The target is an RHS repeat domain-containing protein from Paenibacillus barengoltzii.

Target sequence: MTDKNANSAGYSLGLDAMYLSVSSLDTYEPNDAPETATVMNVSQLYESYISSSTDRDFYKLSVGQSNTYFLTLLAPNGTKYRLDLFDANLQPLAVKQIVNGQDTDLSVYLVQNSVIYLKVSVADGMPISSDPYRLRWSISPLKQYTYDDANRLVRTEYEQGLYRYQTQYDYDRNGNLLKRTTVKTQLNP

Starting binder sequence: KQKIRLRPYLGLAPDRGELRMKFIIDLYSASGKFLLALIFDTKKEQMEFVEKLKENYEVEEVEY

Computed backbone of the complex, before any changes:
Amino acid sequence: MTDKNANSAGYSLGLDAMYLSVSSLDTYEPNDAPETATVMNVSQLYESYISSSTDRDFYKLSVGQSNTYFLTLLAPNGTKYRLDLFDANLQPLAVKQIVNGQDTDLSVYLVQNSVIYLKVSVADGMPISSDPYRLRWSISPLKQYTYDDANRLVRTEYEQGLYRYQTQYDYDRNGNLLKRTTVKTQLNP
Amino acid sequence: KQKIRLRPYLGLAPDRGELRMKFIIDLYSASGKFLLALIFDTKKEQMEFVEKLKENYEVEEVEY
């Protein structure tokens, strides 16, 4: 009676439960740990959720070129999120940002081949939101210019932070600037 | 244990062609390995961030 059933079943069920828990989350794909961190691409917008006070979204930044990068996070209205940075060995960098309903932008020089981990979570004591946060890292934007057949500037366009900025210039037939209109639109995931 | 150094930086803004003063925090590991630098447009922003870092970093003053 005491020889092996409890040990065998206990170990097997415990290991099976732990293994099945990991397997059953594969389609959900939580990035709750550095090992399952979402790999970011430069300039790509990420839109995701923090669904509980213990939920943590991890991201991995792999630096292809030494440069200054801009890390931008927008938390949902009505709460505050926390952004934490870690080095390649997962040692905390103690670079903490508290983000609320407004863009937070962090300018960081990173060396080629370095790896940075980001953790996004709800700030202590803040409420859970059903709305997404938005996250992006980028380098200095390239501004694009468009000219008409008379070589007059008619449009500028660039992406910065979490937005695209477009300016249209309208002229009369004598070449006088009549109107300049700037539109700010959200970037898409 | 981990260390930070504060420095000013005079750099060109490529799209403006003007020299701009930047204020930098260099972060180093306890063994002295450079980790990253944080870049600010104003001394005020730099010093506000230093206050956040002092809980975990030893400040080495290097300003000239």
């Amino acid at each position: 009676m005491t020889d092996k059933n409890a040990n065998s079943a206990g170990y097997s069920l415990g290991l099976d439960a732990m293994y099945l828990s990991v397997s059953s989350l594969d389609t959900y794909e939580p990035n709750d740990a550095p090992e399952t961190a979402t790999v970011m691409n430069v300039s790509q917008l990420y839109e995701s959720y923090i669904s509980s006070s213990t939920d943590r979204d991890f991201y991995k930044l792999s630096v292809g070129q030494s440069n200054t990068y801009f890390l931008t996070l927008l938390a949902p209205n009505g709460t505050k999120y926390r952004l934490d940075l870690f080095d390649a060995n997962l040692q905390p960098l103690a670079v903490k940002q508290i983000v609320n309903g407004q863009d937070t932008d962090l300018s960081v020089y990173l060396v080629q081949n370095s790896v940075i981990y980001l953790k996004v979570s709800v700030a202590d004591g803040m409420p859970i939101s059903s709305d997404p946060y938005r996250l992006r890292w980028s380098i200095s934007p390239l501004k694009q210019y468009t000219y008409d057949d008379a070589n007059r500037l008619v449009r500028t366009e660039y992406e910065q932070g979490l937005y695209r900025y477009q300016t249209q210039y309208d002229y009369d037939r004598n070449g006088n600037l009549l109107k300049r209109t700037t539109v700010k639109t959200q970037l898409n995931p | 244990k981990q260390k930070i150094r504060l420095r000013p930086y005079l750099g060109l803004a490529p799209d403006r062609g003007e020299l701009r003063m930047k204020f930098i925090i260099d972060l180093y590991s306890a063994s002295g390995k450079f980790l990253l630098a944080l870049i600010f447009d104003t001394k005020k922003e730099q010093m506000e961030f230093v206050e956040k870092l002092k809980e975990n970093y030893e400040v080495e003053e290097v300003e000239y």

All structures and binding effects described here are predicted by computation rather than measured in the laboratory.

The first variant, L36R+N56D, ranks far lower than the starting binder. L36, on the binder's third strand, rests against the target's L93, V108 and L110, while N56 in the helix has no lasting contact. The variant cannot be placed reliably on the target. Putting a charge among hydrophobic side chains is the likelier cause, although the substitutions are not tested separately.

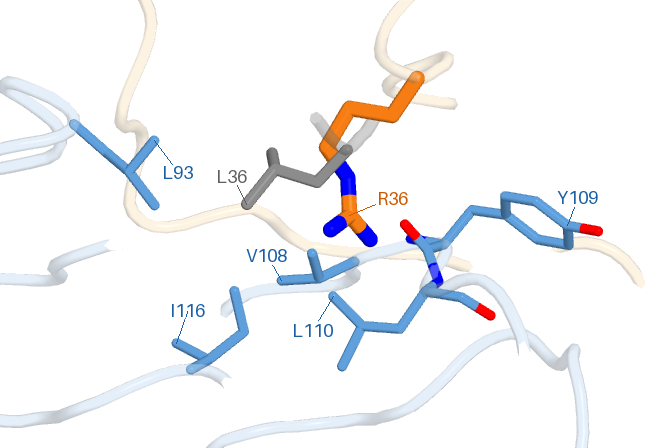
L36R overlaid on the earlier binding pose near L93, V108 and L110, with the old side chain gray, the new one orange and target residues blue. Here and below, any dashes link polar atoms that lie close in one sampled model; a bond that most other predictions lack is treated as absent in the text.

D15K+L36Q also underperforms badly in silico. D15, on the first strand, only grazes target K143, and lysine reverses its charge. Glutamine at 36 is neutral, but it still offers a polar amide to the surface that leucine covered. Again no dependable binding pose emerges, which suggests that polarity at 36 may be costly even without charge.

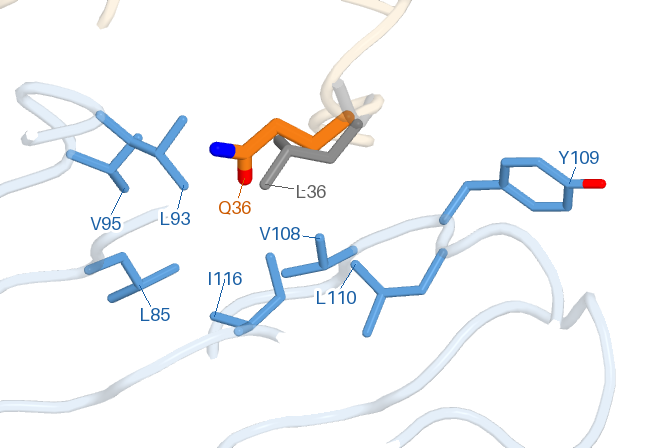
L36Q overlaid on the earlier pose, near target L93, V108 and L110.

With K52Y+L53A, predicted affinity increases greatly. Both positions lie in the helix, where K52 brushed target K96 and Q97, and L53 brushed L93 and A94. Y52 now lies against A94 and V95, while A53 makes no regular contact. An aromatic ring plausibly suits this patch better than a lysine beside another lysine, and the smaller alanine may make room. The binder also resettles: its I39 leaves target T68, P14 takes up that contact, and R16 reaches Q160 and forms a salt bridge with D105. This variant becomes the baseline.

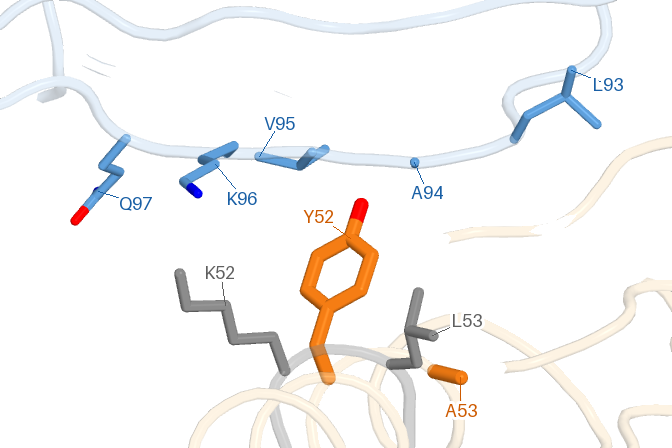
K52Y+L53A beside target L93, A94, V95 and K96.

L36M+E60L ranks higher than that baseline. M36 covers the same target residues as leucine, L93, V108 and L110, with a flexible side chain that remains nonpolar. Loop position 60 stays clear of the target before and after. Elsewhere, binder R16 gives up its salt bridge to lean on Y158, and both D15 and the R16 backbone hydrogen-bond to Q160. The gain cannot be assigned to either substitution, and both are carried forward.

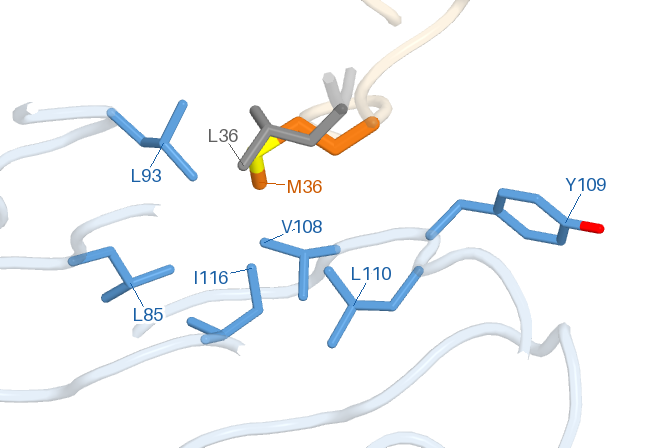
L36M among target L93, V108 and L110.

R16L+L27F is expected to hurt binding severely. Leucine at loop position 16 retains neither arginine's contact with target Y158 nor the backbone hydrogen bond to Q160. On the second strand, F27 presses against L93, which L27 only skimmed. The binder moves, and its neighboring P14, D15 and G17 lose contacts too, so the added hydrophobic contact apparently cannot make up for the wider disturbance.

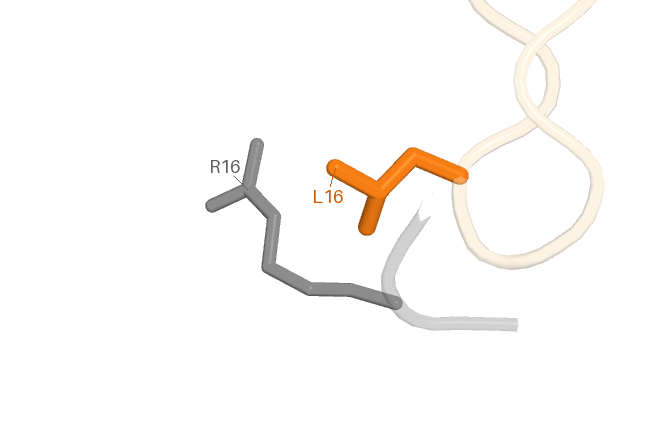
R16L, with the earlier binder overlaid on the new pose and no target residue near enough to show.

Predicted affinity decreases sharply with P14N+M36Q. P14 sat against target T68 and M36 against L93, V108 and L110; with polar amides at both positions, the binding pose becomes uncertain. Glutamine is close to methionine in size, which points to polarity as the difficulty at 36, though losing the rigid proline may also contribute.

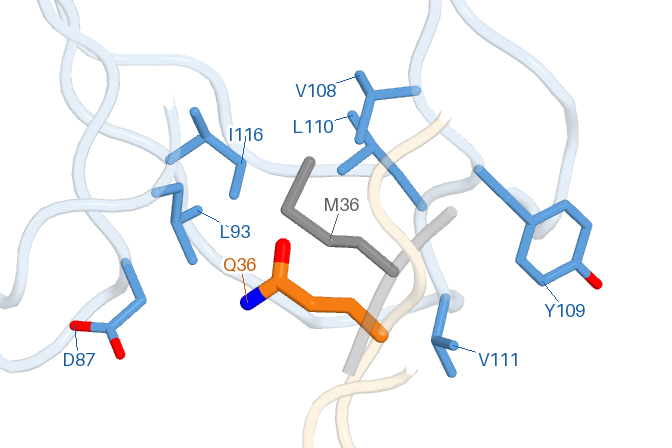
M36Q near target L93, V108 and L110.

A37V+Y57Q falls far below the baseline in the ranking. On the third strand, V37 keeps alanine's backbone hydrogen bond with target Y109 and adds nonpolar contact with it. In the loop after the helix, Y57 lay against P92 and L93 and hydrogen-bonded to the P92 backbone, whereas Q57 does neither. The binder shifts and also loses its contacts with Y158 and Q160. Glutamine may lack the reach and flat surface that this site favors.

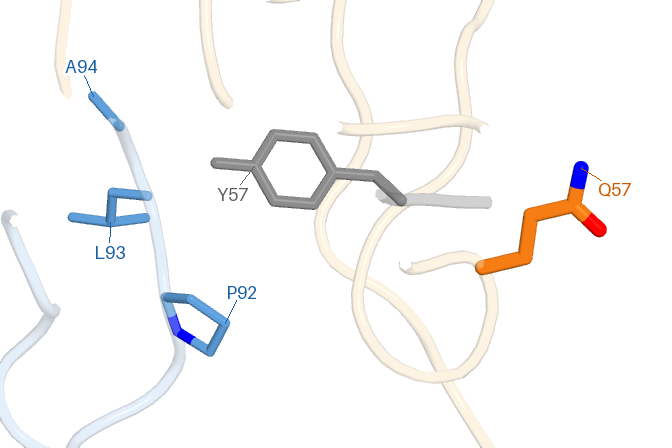
Y57Q near target P92, L93 and A94.

A37V+I39Q likewise underperforms by a wide margin in silico. In the baseline, A37 and I39 form backbone hydrogen bonds with target Y109 and S107, pairing strand with strand, and I39 also nestles against S107 and V108. The variant has no trustworthy placement. Removing a hydrophobic, strand-favoring isoleucine could weaken this pairing, but A37V is shared with the previous variant and remains a suspect.

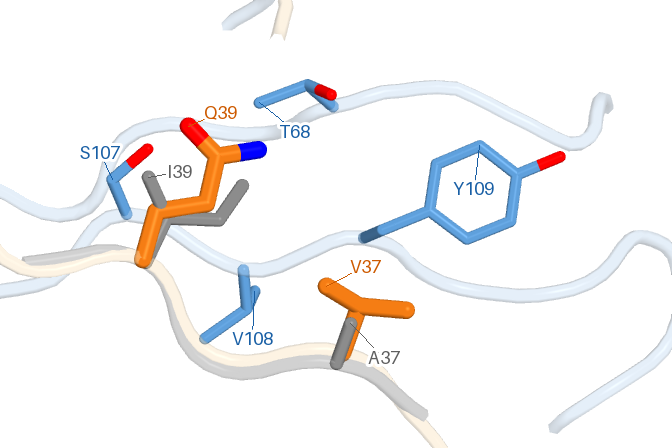
A37V+I39Q overlaid on the earlier pose, alongside target T68, S107, V108 and Y109.

For Q2L+F34Y, predicted affinity drops steeply. Q2, near the binder's N terminus, lightly touched target D87, Q91 and P92, and leucine loses that touch. At loop position 34, tyrosine meets Y109 and V111 just as phenylalanine did. The binder slips away from T68, Y158 and Q160, but the small local changes do not explain why.

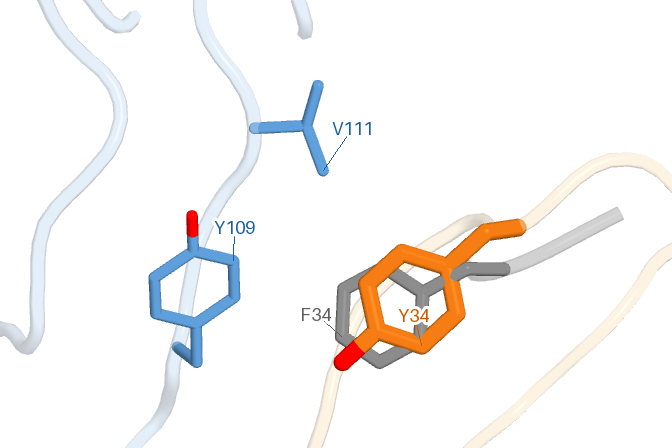
F34Y against target Y109 and V111.

R20Y+E45D is expected to hurt considerably. R20, on the second strand, sat close to the like charge of target K143, and E45 in the helix just reached K96. Neither replacement holds a contact, and the binder repositions, losing its hold on Y158 and Q160. Removing an apparent repulsion is therefore no guarantee of improvement. The shorter aspartate may fall short of K96, or the substitutions may disturb the binder's own structure.

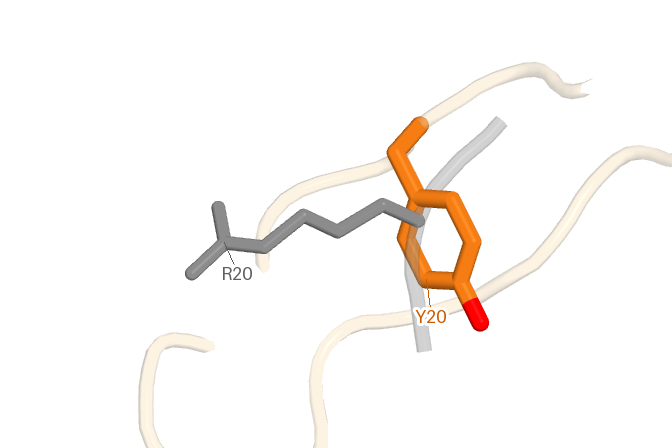
R20Y, with the earlier binder overlaid on the new pose and no target residue within drawing range.

F34L+L35I ranks lower, though less dramatically. L34 still meets target Y109 and V111, and I35, on the third strand, is as marginal a contact for V111 as leucine was. The binder shifts and loses its hydrogen bonds to Q160. Leucine may cover Y109 less well than an aromatic ring, but the contacts do not settle this.

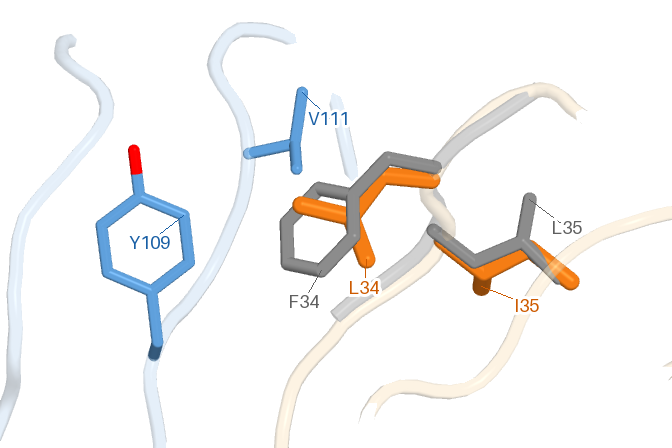
F34L+L35I near target Y109 and V111, with the earlier binder overlaid on the new pose.

D15Y+E18M leaves predicted affinity about the same, and the baseline stays. D15 hydrogen-bonded to target Q160, while E18, on the second strand, formed a salt bridge with K143 and a hydrogen bond with Y145. The replacements keep none of these, and binder R16 and G17 also lose contacts as the binder moves. This polar network may contribute little, perhaps because water competes for its partners. Its disruption alone is thus a doubtful explanation for the earlier drops.

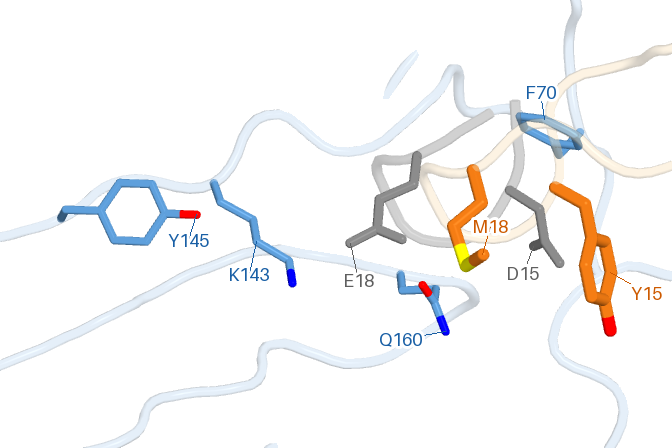
D15Y+E18M near target K143, Y145 and Q160.

Q2V+L35V is expected to hurt substantially. V2 loses glutamine's faint contacts with target D87, Q91 and P92, while V35 only grazes L93 and V111. The binder again drifts from T68, Y158 and Q160. Both nonpolar replacements of Q2 accompany large drops, hinting that a polar residue suits this spot, although neither is tested alone.

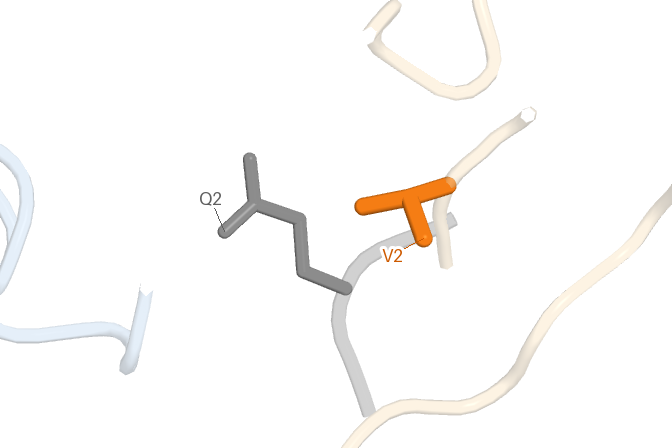
Q2V, with the earlier binder overlaid on the new pose and no target residue close enough to appear.

P8V+L38F outperforms the baseline in silico. Position 8, on the first strand, has no regular target contact with either side chain. On the third strand, L38 had only glancing contact with target L106, S107 and V108, whereas F38 sits firmly against L93, A94 and V108. The larger ring probably fills hydrophobic space that leucine left open, though V8 could help through the binder's fold. Both substitutions enter the baseline.

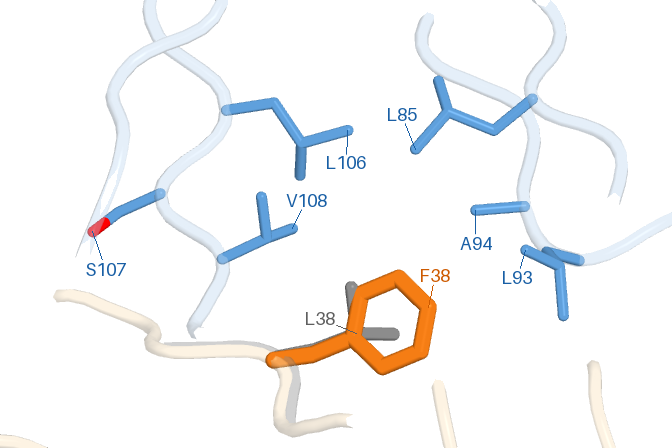
L38F among target L93, A94, L106 and V108.

L35I+Y57W ranks about level with this baseline and is not kept. Position 35 still only skims target V111. W57 preserves the hydrogen bond to the P92 backbone and adds contact with L93, consistent with this site accepting either aromatic hydrogen-bond donor. L35I is tolerated here, which makes F34L the likelier cause of the earlier decline with F34L+L35I.

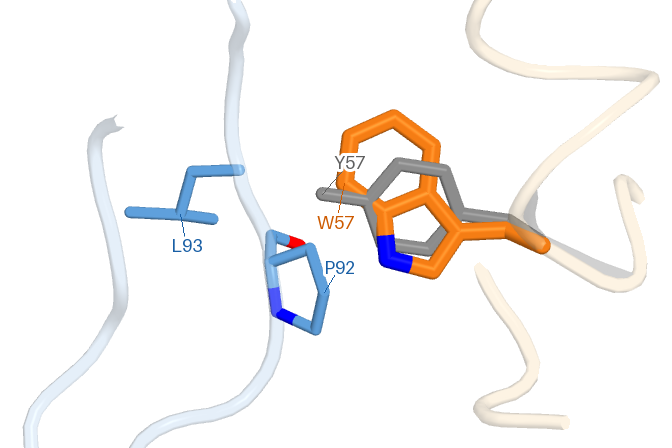
Y57W beside target P92 and L93.

With L27W+F49W, predicted affinity is essentially unchanged, so the baseline holds. Both original side chains just reached target L93. W27 now leans on it, and W49, in the helix, hydrogen-bonds to its backbone. Meanwhile, binder M36 loses contact with V108 and L110, and F38 with A94. The bulky rings seem to trade existing contacts for new ones.

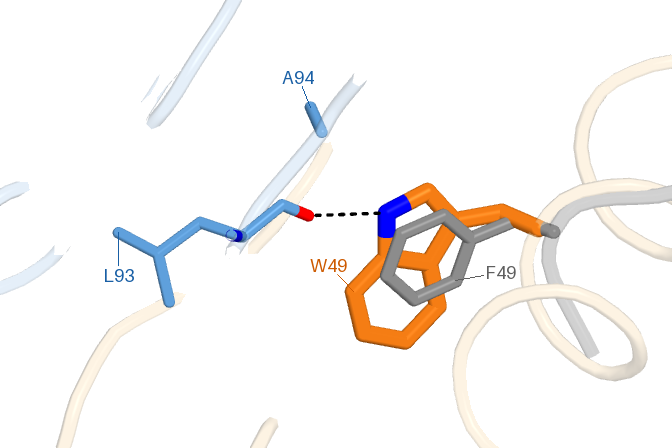
F49W near target L93 and A94.

The best design overall carries P8V+L36M+L38F+K52Y+L53A+E60L. It ranks far higher than the starting binder, and its interface is predicted with confidence.

Final binder sequence: KQKIRLRVYLGLAPDRGELRMKFIIDLYSASGKFLMAFIFDTKKEQMEFVEYAKENYEVLEVEY

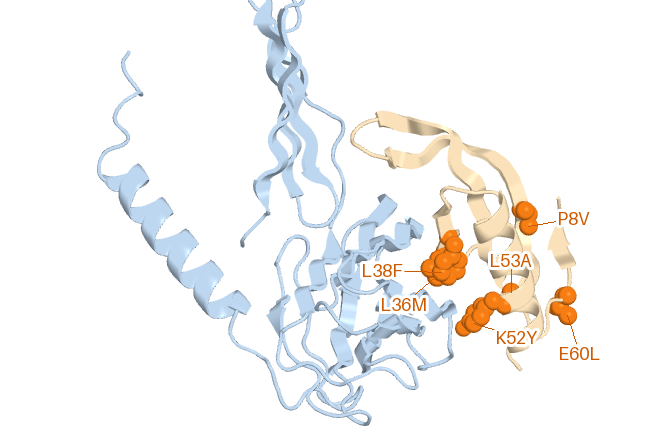
The final complex, with the target pale blue, the binder pale orange and the side chains that differ from the start as orange spheres.

Against this target, the predictions favor a binder strand that pairs with target S107 and Y109 through the backbones of I39 and A37, with hydrophobic side chains covering the adjoining surface. Binder position 36 suits methionine or leucine against L93, V108 and L110, and position 38 suits phenylalanine against L93, A94 and V108. From the helix, tyrosine at 52, accompanied by alanine at 53, covers target L93, A94 and V95. At the margins, the predictions favor phenylalanine at 34 against Y109 and V111, and tyrosine or tryptophan at 57 to bond with the P92 backbone.

The main thing they argue against is a polar or charged side chain at 36 and, with less evidence, glutamine at 39 or 57 and valine at 37. Extra bulk at 27 and 49 brings no net predicted gain. The binder's polar contacts from D15 and E18 appear replaceable, whereas its Q2, P14, R16, R20 and E45, the last forming a salt bridge with target K96 in the final design, are safer retained. Because every substitution is tested with a partner, these preferences remain inferences about individual positions.